# Shaping a minibinder against CheW

An isoleucine on a strand near the N-terminus marks this site on CheW, a chemotaxis protein from Pseudomonadota. Our 64-residue binder starts with its fourth strand paired alongside that strand and two helices resting on nearby, largely hydrophobic surface. All structures here are modelled, and every reported effect rests on computation rather than measurement.

The target: MSKGHDMTIDLGRYLQLYFEENEAYLRILDQQLDAQTNLQPANEGMRVAIRAAHSIKGSSGAFGFDEVVKLAQMLELVLRQVERQGTWMGADQLALCREAVVVLRQLLVLRRQGGTADTAEVEILSGHLAECLAEAPVTGV

The starting binder: DFDEPISVYDGDTEYELEGGYFYENGELIATLKLTESEYKMIKKLNDKQKVKFFKMLKRIAEAQ

The two are predicted to dock like this:
Amino acid sequence: MSKGHDMTIDLGRYLQLYFEENEAYLRILDQQLDAQTNLQPANEGMRVAIRAAHSIKGSSGAFGFDEVVKLAQMLELVLRQVERQGTWMGADQLALCREAVVVLRQLLVLRRQGGTADTAEVEILSGHLAECLAEAPVTGV
Amino acid sequence: DFDEPISVYDGDTEYELEGGYFYENGELIATLKLTESEYKMIKKLNDKQKVKFFKMLKRIAEAQ
């Protein structure tokens, strides 16, 4: 057994790093979503956005921030669907993904301050994101 | 200095945080430097969240 009597974990430092890293991932998501329009094909920035969402999901689980995990997971799944389709991002998809980034940032601010959000907003937005994942035939011209 | 110990079971394994001392099955794994606000955050976690949190602490301690 380890005799790590001099092993001290500074929780505040690990929490500070968590918040700083995840705010950076949210900035990456903002940048990639700003580059996506319904006038351009979804492409190269999507992999970067997917990794950012995946990283937010993964790091938040270790701190028990389940509302952040849930919303980040739904965002990641929508981004993966867009990448898989290889088409441009629809206006509704883009608006919901942008809203998810806004809400994720708000949740991180509340958690940094020691609070918790009302999960109703997360549940409503997660439901709208889930509707995006349900594929419906698009009958174009 | 804290209201009460925080503990949870993961199967047969007990994790406990008491006065900044982190135990696994009664054995000291590490000490934590934390504020009262951080302690309250941990205390509010449900059992599943507590298990995830304590396993993260164990991984941090083992990486040293």

Each step changes the incumbent, the best design so far, and is judged against it. Changed positions always belong to the binder, and target residues are marked as CheW's.

1. What is the predicted effect on binding of A to G at position 30 and Q to P at position 49? Strongly negative, with no reliable complex emerging. A30 rests on CheW's I9, while Q49 hydrogen-bonds to CheW's D66 and G64 backbone. Glycine may loosen the strand, and proline cannot make glutamine's side-chain bonds.

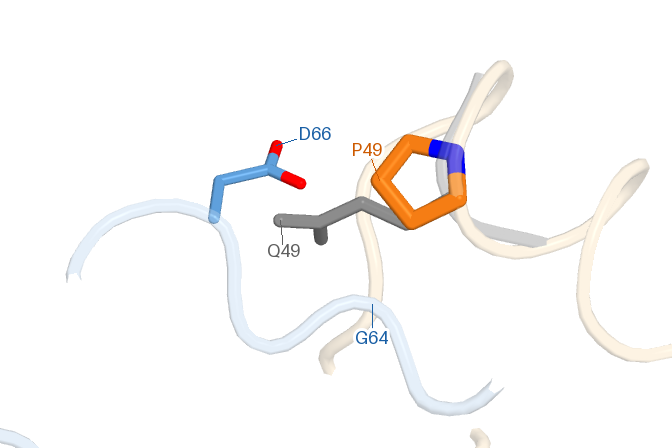
Q to P at position 49, overlaid on the incumbent's pose near CheW's G64 and D66, with old side chains gray, new ones orange and target residues blue. Throughout, dashed lines are the polar contacts of just the one model drawn; the discussion ignores those that don't recur across predictions.

2. What follows for binding from E to D at position 27, K to W at 33 and I to T at 60? A predicted decline. W33 keeps the backbone bonds to CheW's I9 and L11 but gives up lysine's salt bridge to CheW's D10. T60 adds a hydrogen bond to CheW's Y14, evidently not enough to compensate. Position 27 has no steady contact.

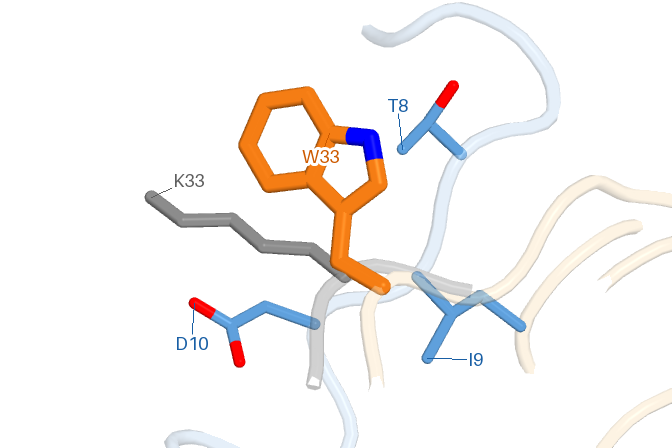
K to W at position 33, beside CheW's T8, I9 and D10.

3. Is affinity gained or lost with M to A at position 41, L to A at 57 and I to L at 60? The prediction is a heavy loss, with no dependable pose. M41 normally covers CheW's F65, and L57 and I60 meet CheW's I9. The alanines probably leave that greasy surface underfilled.

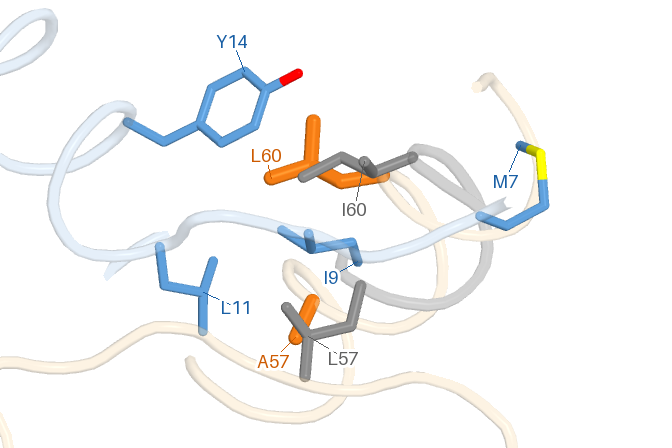
I to L at position 60 and L to A at 57, with CheW's M7, I9, L11 and Y14.

4. How do E to Q at position 18 and L to M at 45 affect the bound state? It is predicted to be stabilised, and this becomes the incumbent. Loop residue L45 only grazes CheW's F63 and G64, whereas the longer methionine settles against F63. That plausibly explains the gain, since position 18 makes no steady contact, though I42 also slips off CheW's L11.

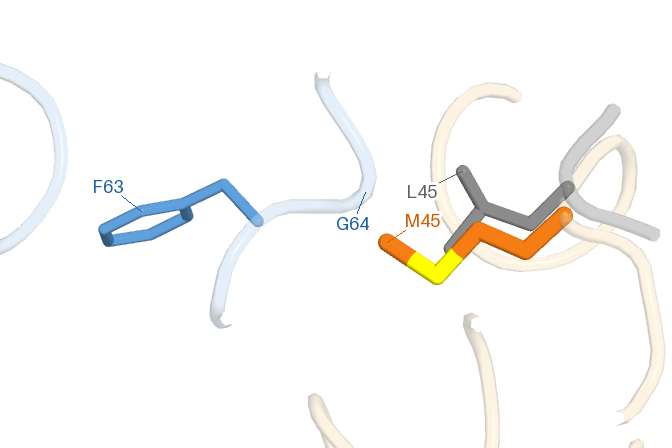
L to M at position 45, near CheW's F63 and G64.

5. How does the binder compare after L to M at position 32, Q to H at 49 and Q to N at 64? It probably underperforms the incumbent. H49 keeps the hydrogen bond to CheW's D66 but drops the one to CheW's G64 backbone. M32 still meets CheW's I9, and N64 picks up CheW's M7. With other contacts returning too, the decline has no clear explanation.

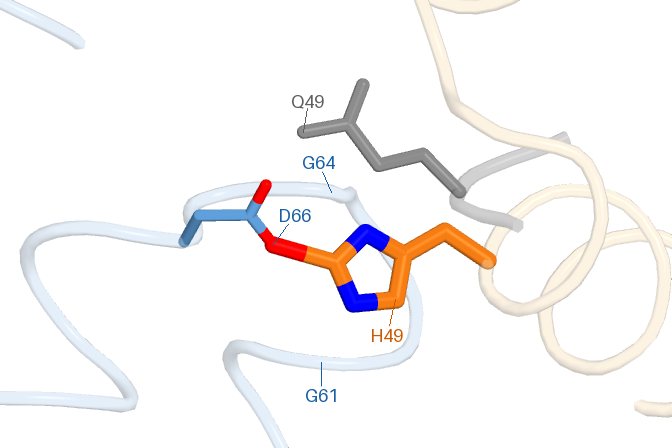
Q to H at position 49, with CheW's G61, G64 and D66.

6. Do E to T at position 38, M to I at 41 and Q to Y at 64 strengthen binding? No, predicted binding weakens sharply, and placement becomes uncertain. In the incumbent's first helix, E38 lies across CheW's L11 and L15, and M41 across CheW's L15 and F65. Shorter, beta-branched replacements may lack the reach and suit a helix less well.

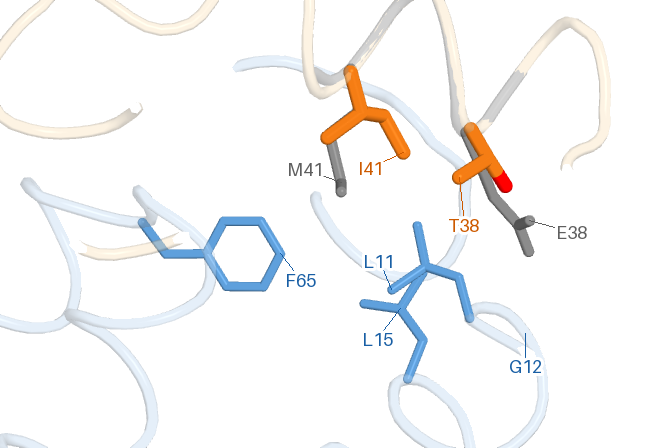
M to I at position 41 and E to T at 38, overlaid on the incumbent's pose by CheW's L11, G12, L15 and F65.

7. What effect do L to H at position 34, K to E at 40 and Q to N at 49 have? A positive one in the prediction, so all three carry forward. H34 takes over leucine's contact with CheW's L11, and position 40 stays out of the interface. The shorter N49 still bonds to CheW's D66 but not to its G64 backbone, suggesting that bond is dispensable. M45 now also reaches CheW's G64, though no single change can claim the credit.

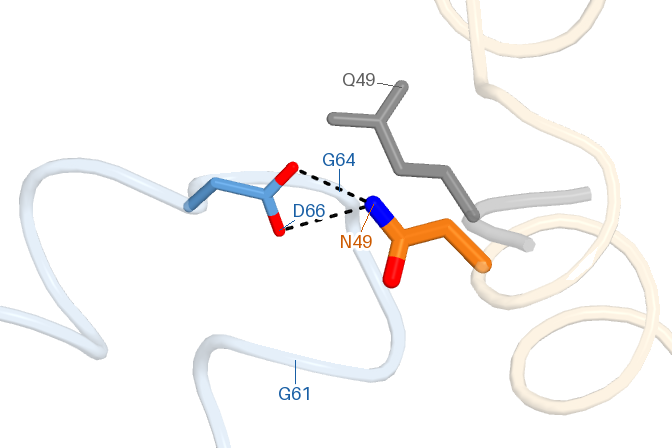
Q to N at position 49, with CheW's G61, G64 and D66.

8. What is the consequence of L to I at position 28, F to V at 53 and I to L at 60? A steep predicted decline. F53, on the second helix, spans CheW's L11 and A62, while valine only brushes CheW's A62 and F63. Position 28 loses touch with CheW's H5, and L60 keeps isoleucine's partners. The missing ring is a likely contributor.

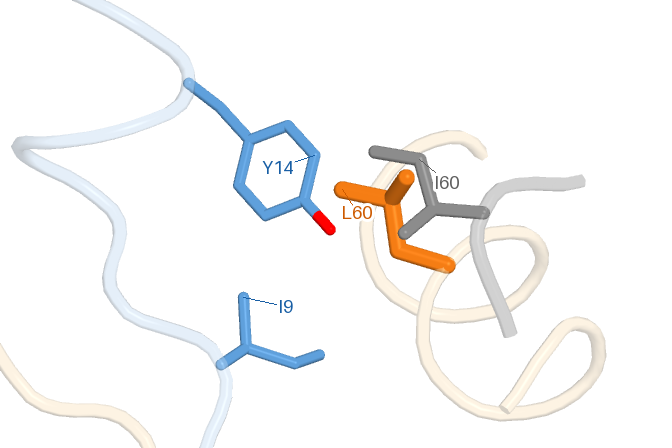
I to L at position 60, against CheW's I9 and Y14.

9. Does affinity rise or fall with P to L at position 5, E to K at 27 and K to L at 50? It is predicted to rise, giving a new incumbent. None of these positions steadily touches the target, before or after. M41 gains contact with CheW's F63, so the benefit may be indirect.

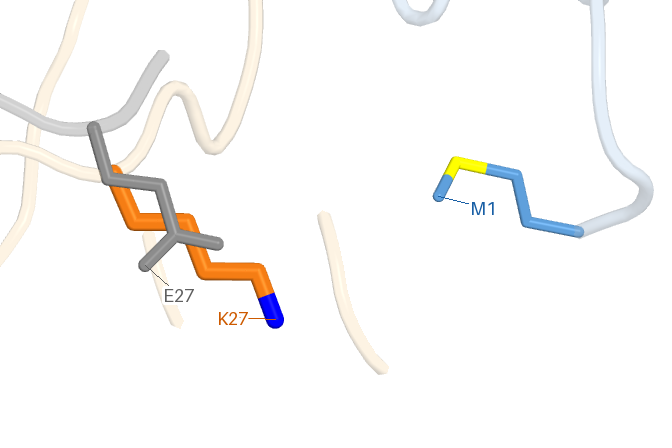
E to K at position 27, shown with CheW's M1.

10. What happens to the bound state with I to M at position 29, E to Q at 38 and F to S at 53? The modelled complex is destabilised. Positions 29 and 38 keep their contacts. S53 hydrogen-bonds to the backbone of CheW's A62 but leaves CheW's L11, apparently a poor exchange for aromatic packing.

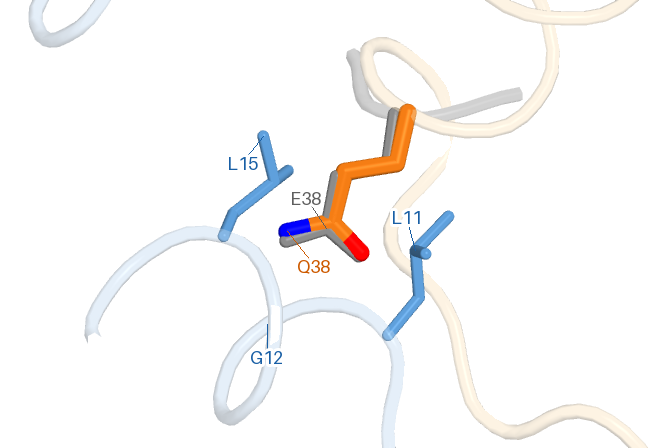
E to Q at position 38, near CheW's L11, G12 and L15.

11. How does the design fare with I to P at position 29, L to F at 32 and K to P at 33? It probably falls far short, and no convincing complex forms. K33 pairs through its backbone with CheW's I9 and L11. Proline has no amide hydrogen to donate, so two of them in this strand likely disrupt the pairing.

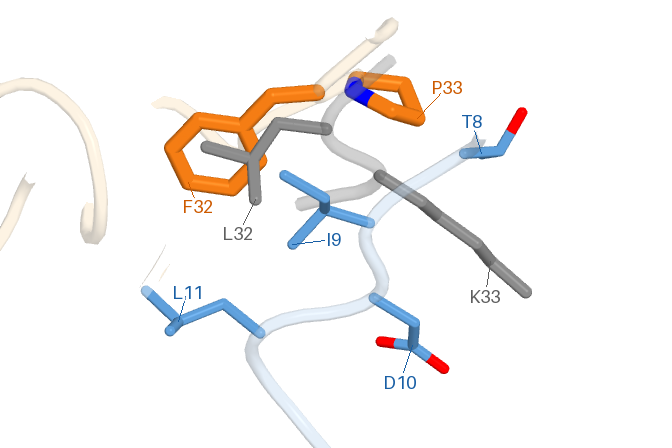
K to P at position 33 and L to F at 32, along CheW's T8 through L11.

12. Is binding tighter with E to N at position 38, I to T at 42 and F to M at 53? No, it is predicted to be much weaker. I42, back on CheW's L11 in the incumbent, lets go as threonine, and M53 barely reaches that leucine. N38 loses CheW's L15. H34's packing and K33's backbone bond to CheW's L11 also vanish, suggesting these contacts support one another.

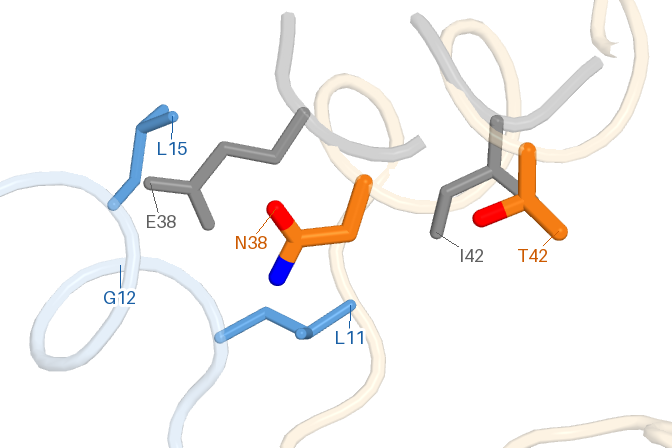
E to N at position 38 and I to T at 42, with CheW's L11, G12 and L15.

13. What do L to K at position 32, K to M at 33 and L to I at 57 do to binding? The computed effect is strongly negative, leaving no trustworthy pose. L32 and L57 both press on CheW's I9. Lysine would bring charge to that oily contact, while methionine removes the charge beside CheW's D10.

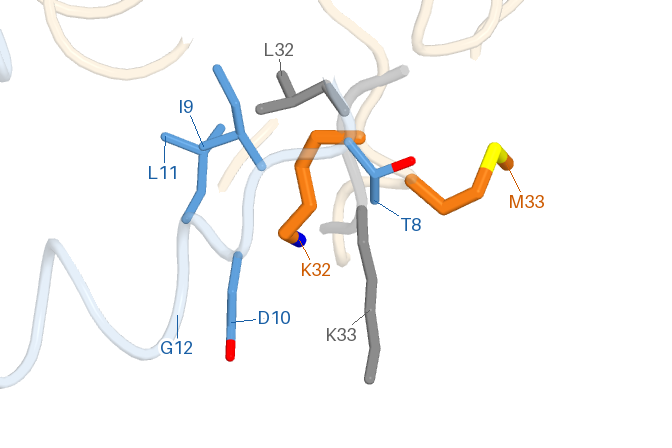
L to K at position 32 and K to M at 33, along CheW's T8 through G12.

14. What results from F to D at position 53 and L to F at 57? A large predicted decline, without a settled binding mode. Aspartate would put a charge where the ring covers CheW's L11 and A62, and phenylalanine may crowd CheW's I9.

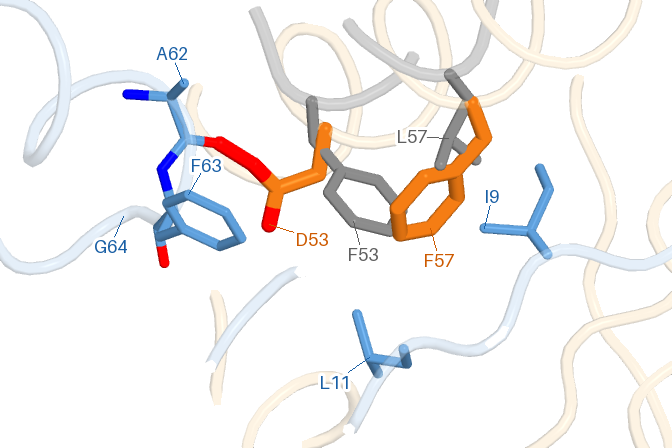
L to F at position 57 and F to D at 53, with CheW's I9, L11, A62, F63 and G64.

15. Do I to F at position 29, L to H at 32 and F to I at 53 add affinity or cost it? They are expected to cost a great deal, and the binder finds no definite placement. I29 only skims CheW's M7, so likelier causes are a polar ring against CheW's I9 and reduced cover for CheW's L11.

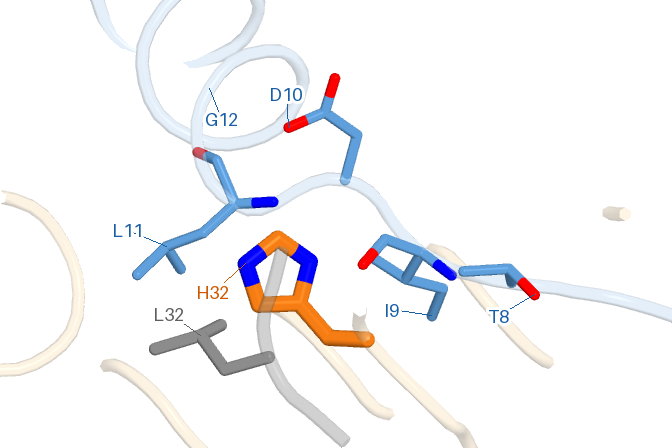
L to H at position 32, along CheW's T8 through G12.

16. How does the complex respond to I to W at position 60 and Q to W at 64? It is predicted to be less stable. The tryptophans keep the old partners, CheW's I9 and Y14 for one and CheW's M7 for the other. T31 gains a bond to CheW's T8, but M41 leaves CheW's F63 and K52 leaves CheW's G61. The bulk may shift the helices.

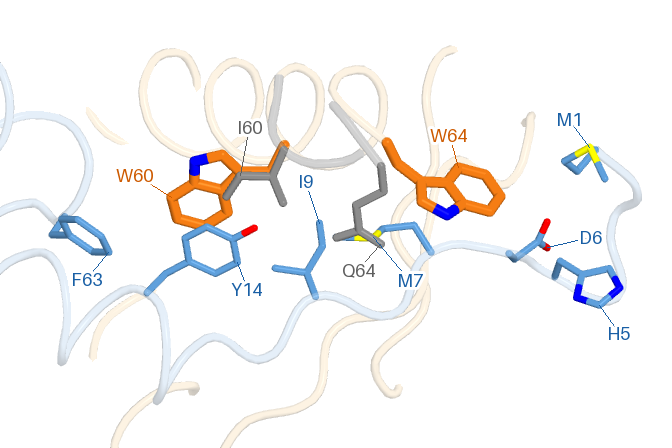
Q to W at position 64 and I to W at 60, with CheW residues including M7, I9 and Y14.

17. Where do K to D at position 33, M to K at 45 and L to K at 50 leave the binder? Probably far behind the incumbent, with its pose unresolved. D33 would face a like charge in CheW's D10, and K45 would replace the hydrophobic contact on CheW's F63 with a charged one. Position 50 has no steady contact to lose.

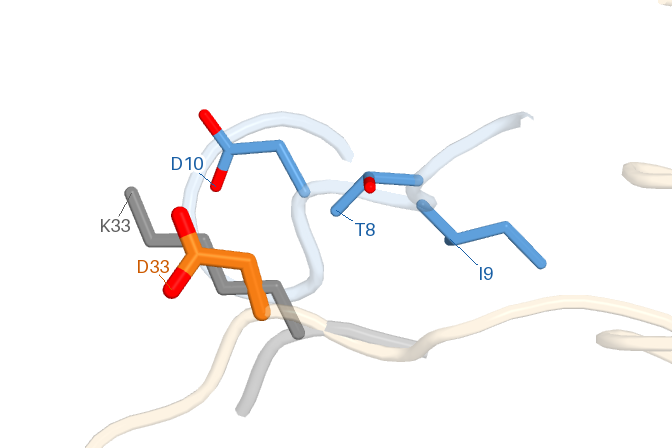
K to D at position 33, beside CheW's T8, I9 and D10.

18. Does stronger binding come from L to W at position 32, K to Y at 33 and E to D at 38? No, the prediction is far weaker binding and no credible pose. Tryptophan may be too large for leucine's place on CheW's I9. Tyrosine cannot complement the charge of CheW's D10, and aspartate may fall short of CheW's L15.

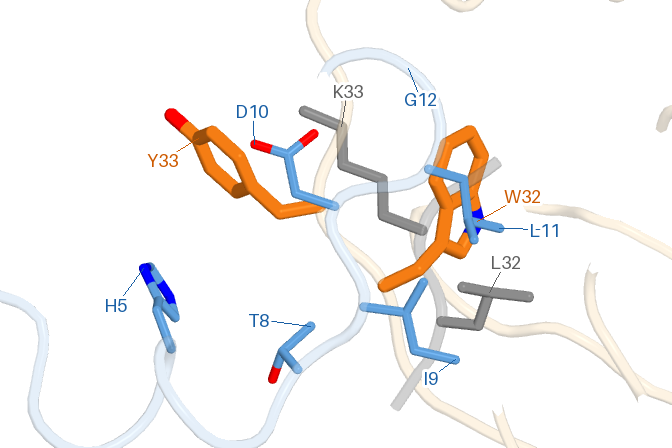
K to Y at position 33 and L to W at 32, with CheW's H5 and T8 through G12.

19. What is the effect of L to V at position 32, F to I at 53 and I to G at 60? Strongly negative by prediction, with no reliable complex. All three remove hydrophobic bulk from around CheW's I9, L11 and Y14, and glycine may also fray the helix.

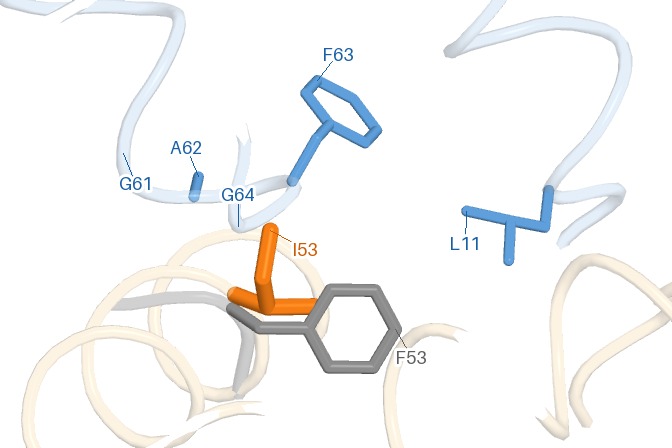
F to I at position 53, overlaid on the incumbent's pose near CheW's L11 and G61 through G64.

The best design overall comes from step 9 and includes the changes from steps 4 and 7. It is predicted to bind far better than the start, with a confidently modelled interface.

Its sequence: DFDELISVYDGDTEYELQGGYFYENGKLIATLKHTESEYEMIKKMNDKNLVKFFKMLKRIAEAQ

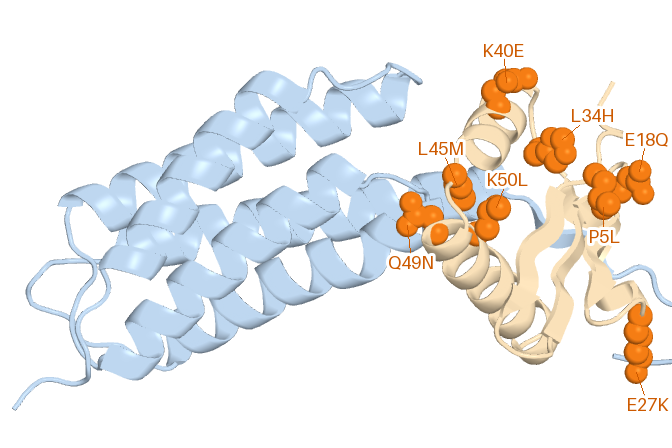
The final complex, with CheW pale blue, the binder pale orange and side chains that differ from the start as orange spheres.

So what does CheW want? The predictions favor an unbroken strand, with binder positions 31 and 33 pairing with the backbone of CheW's M7, I9 and L11, and lysine at 33 beside CheW's D10. Around CheW's I9 they favor modest aliphatic side chains: A30, L32, L57 and I60. CheW's L11 and L15 are best covered by the binder's F53, I42, H34 and long E38. Flexible methionines at 41, 45 and 56 suit the patch from CheW's A62 to F65, and asparagine at 49 supplies a hydrogen bond to CheW's D66.

The predictions disfavor proline in the pairing strand, charges on the hydrophobic contacts, an acid facing CheW's D10, oversized rings around CheW's I9 and every tested replacement of F53. Because changes always come in groups, these preferences are inferences rather than isolated effects.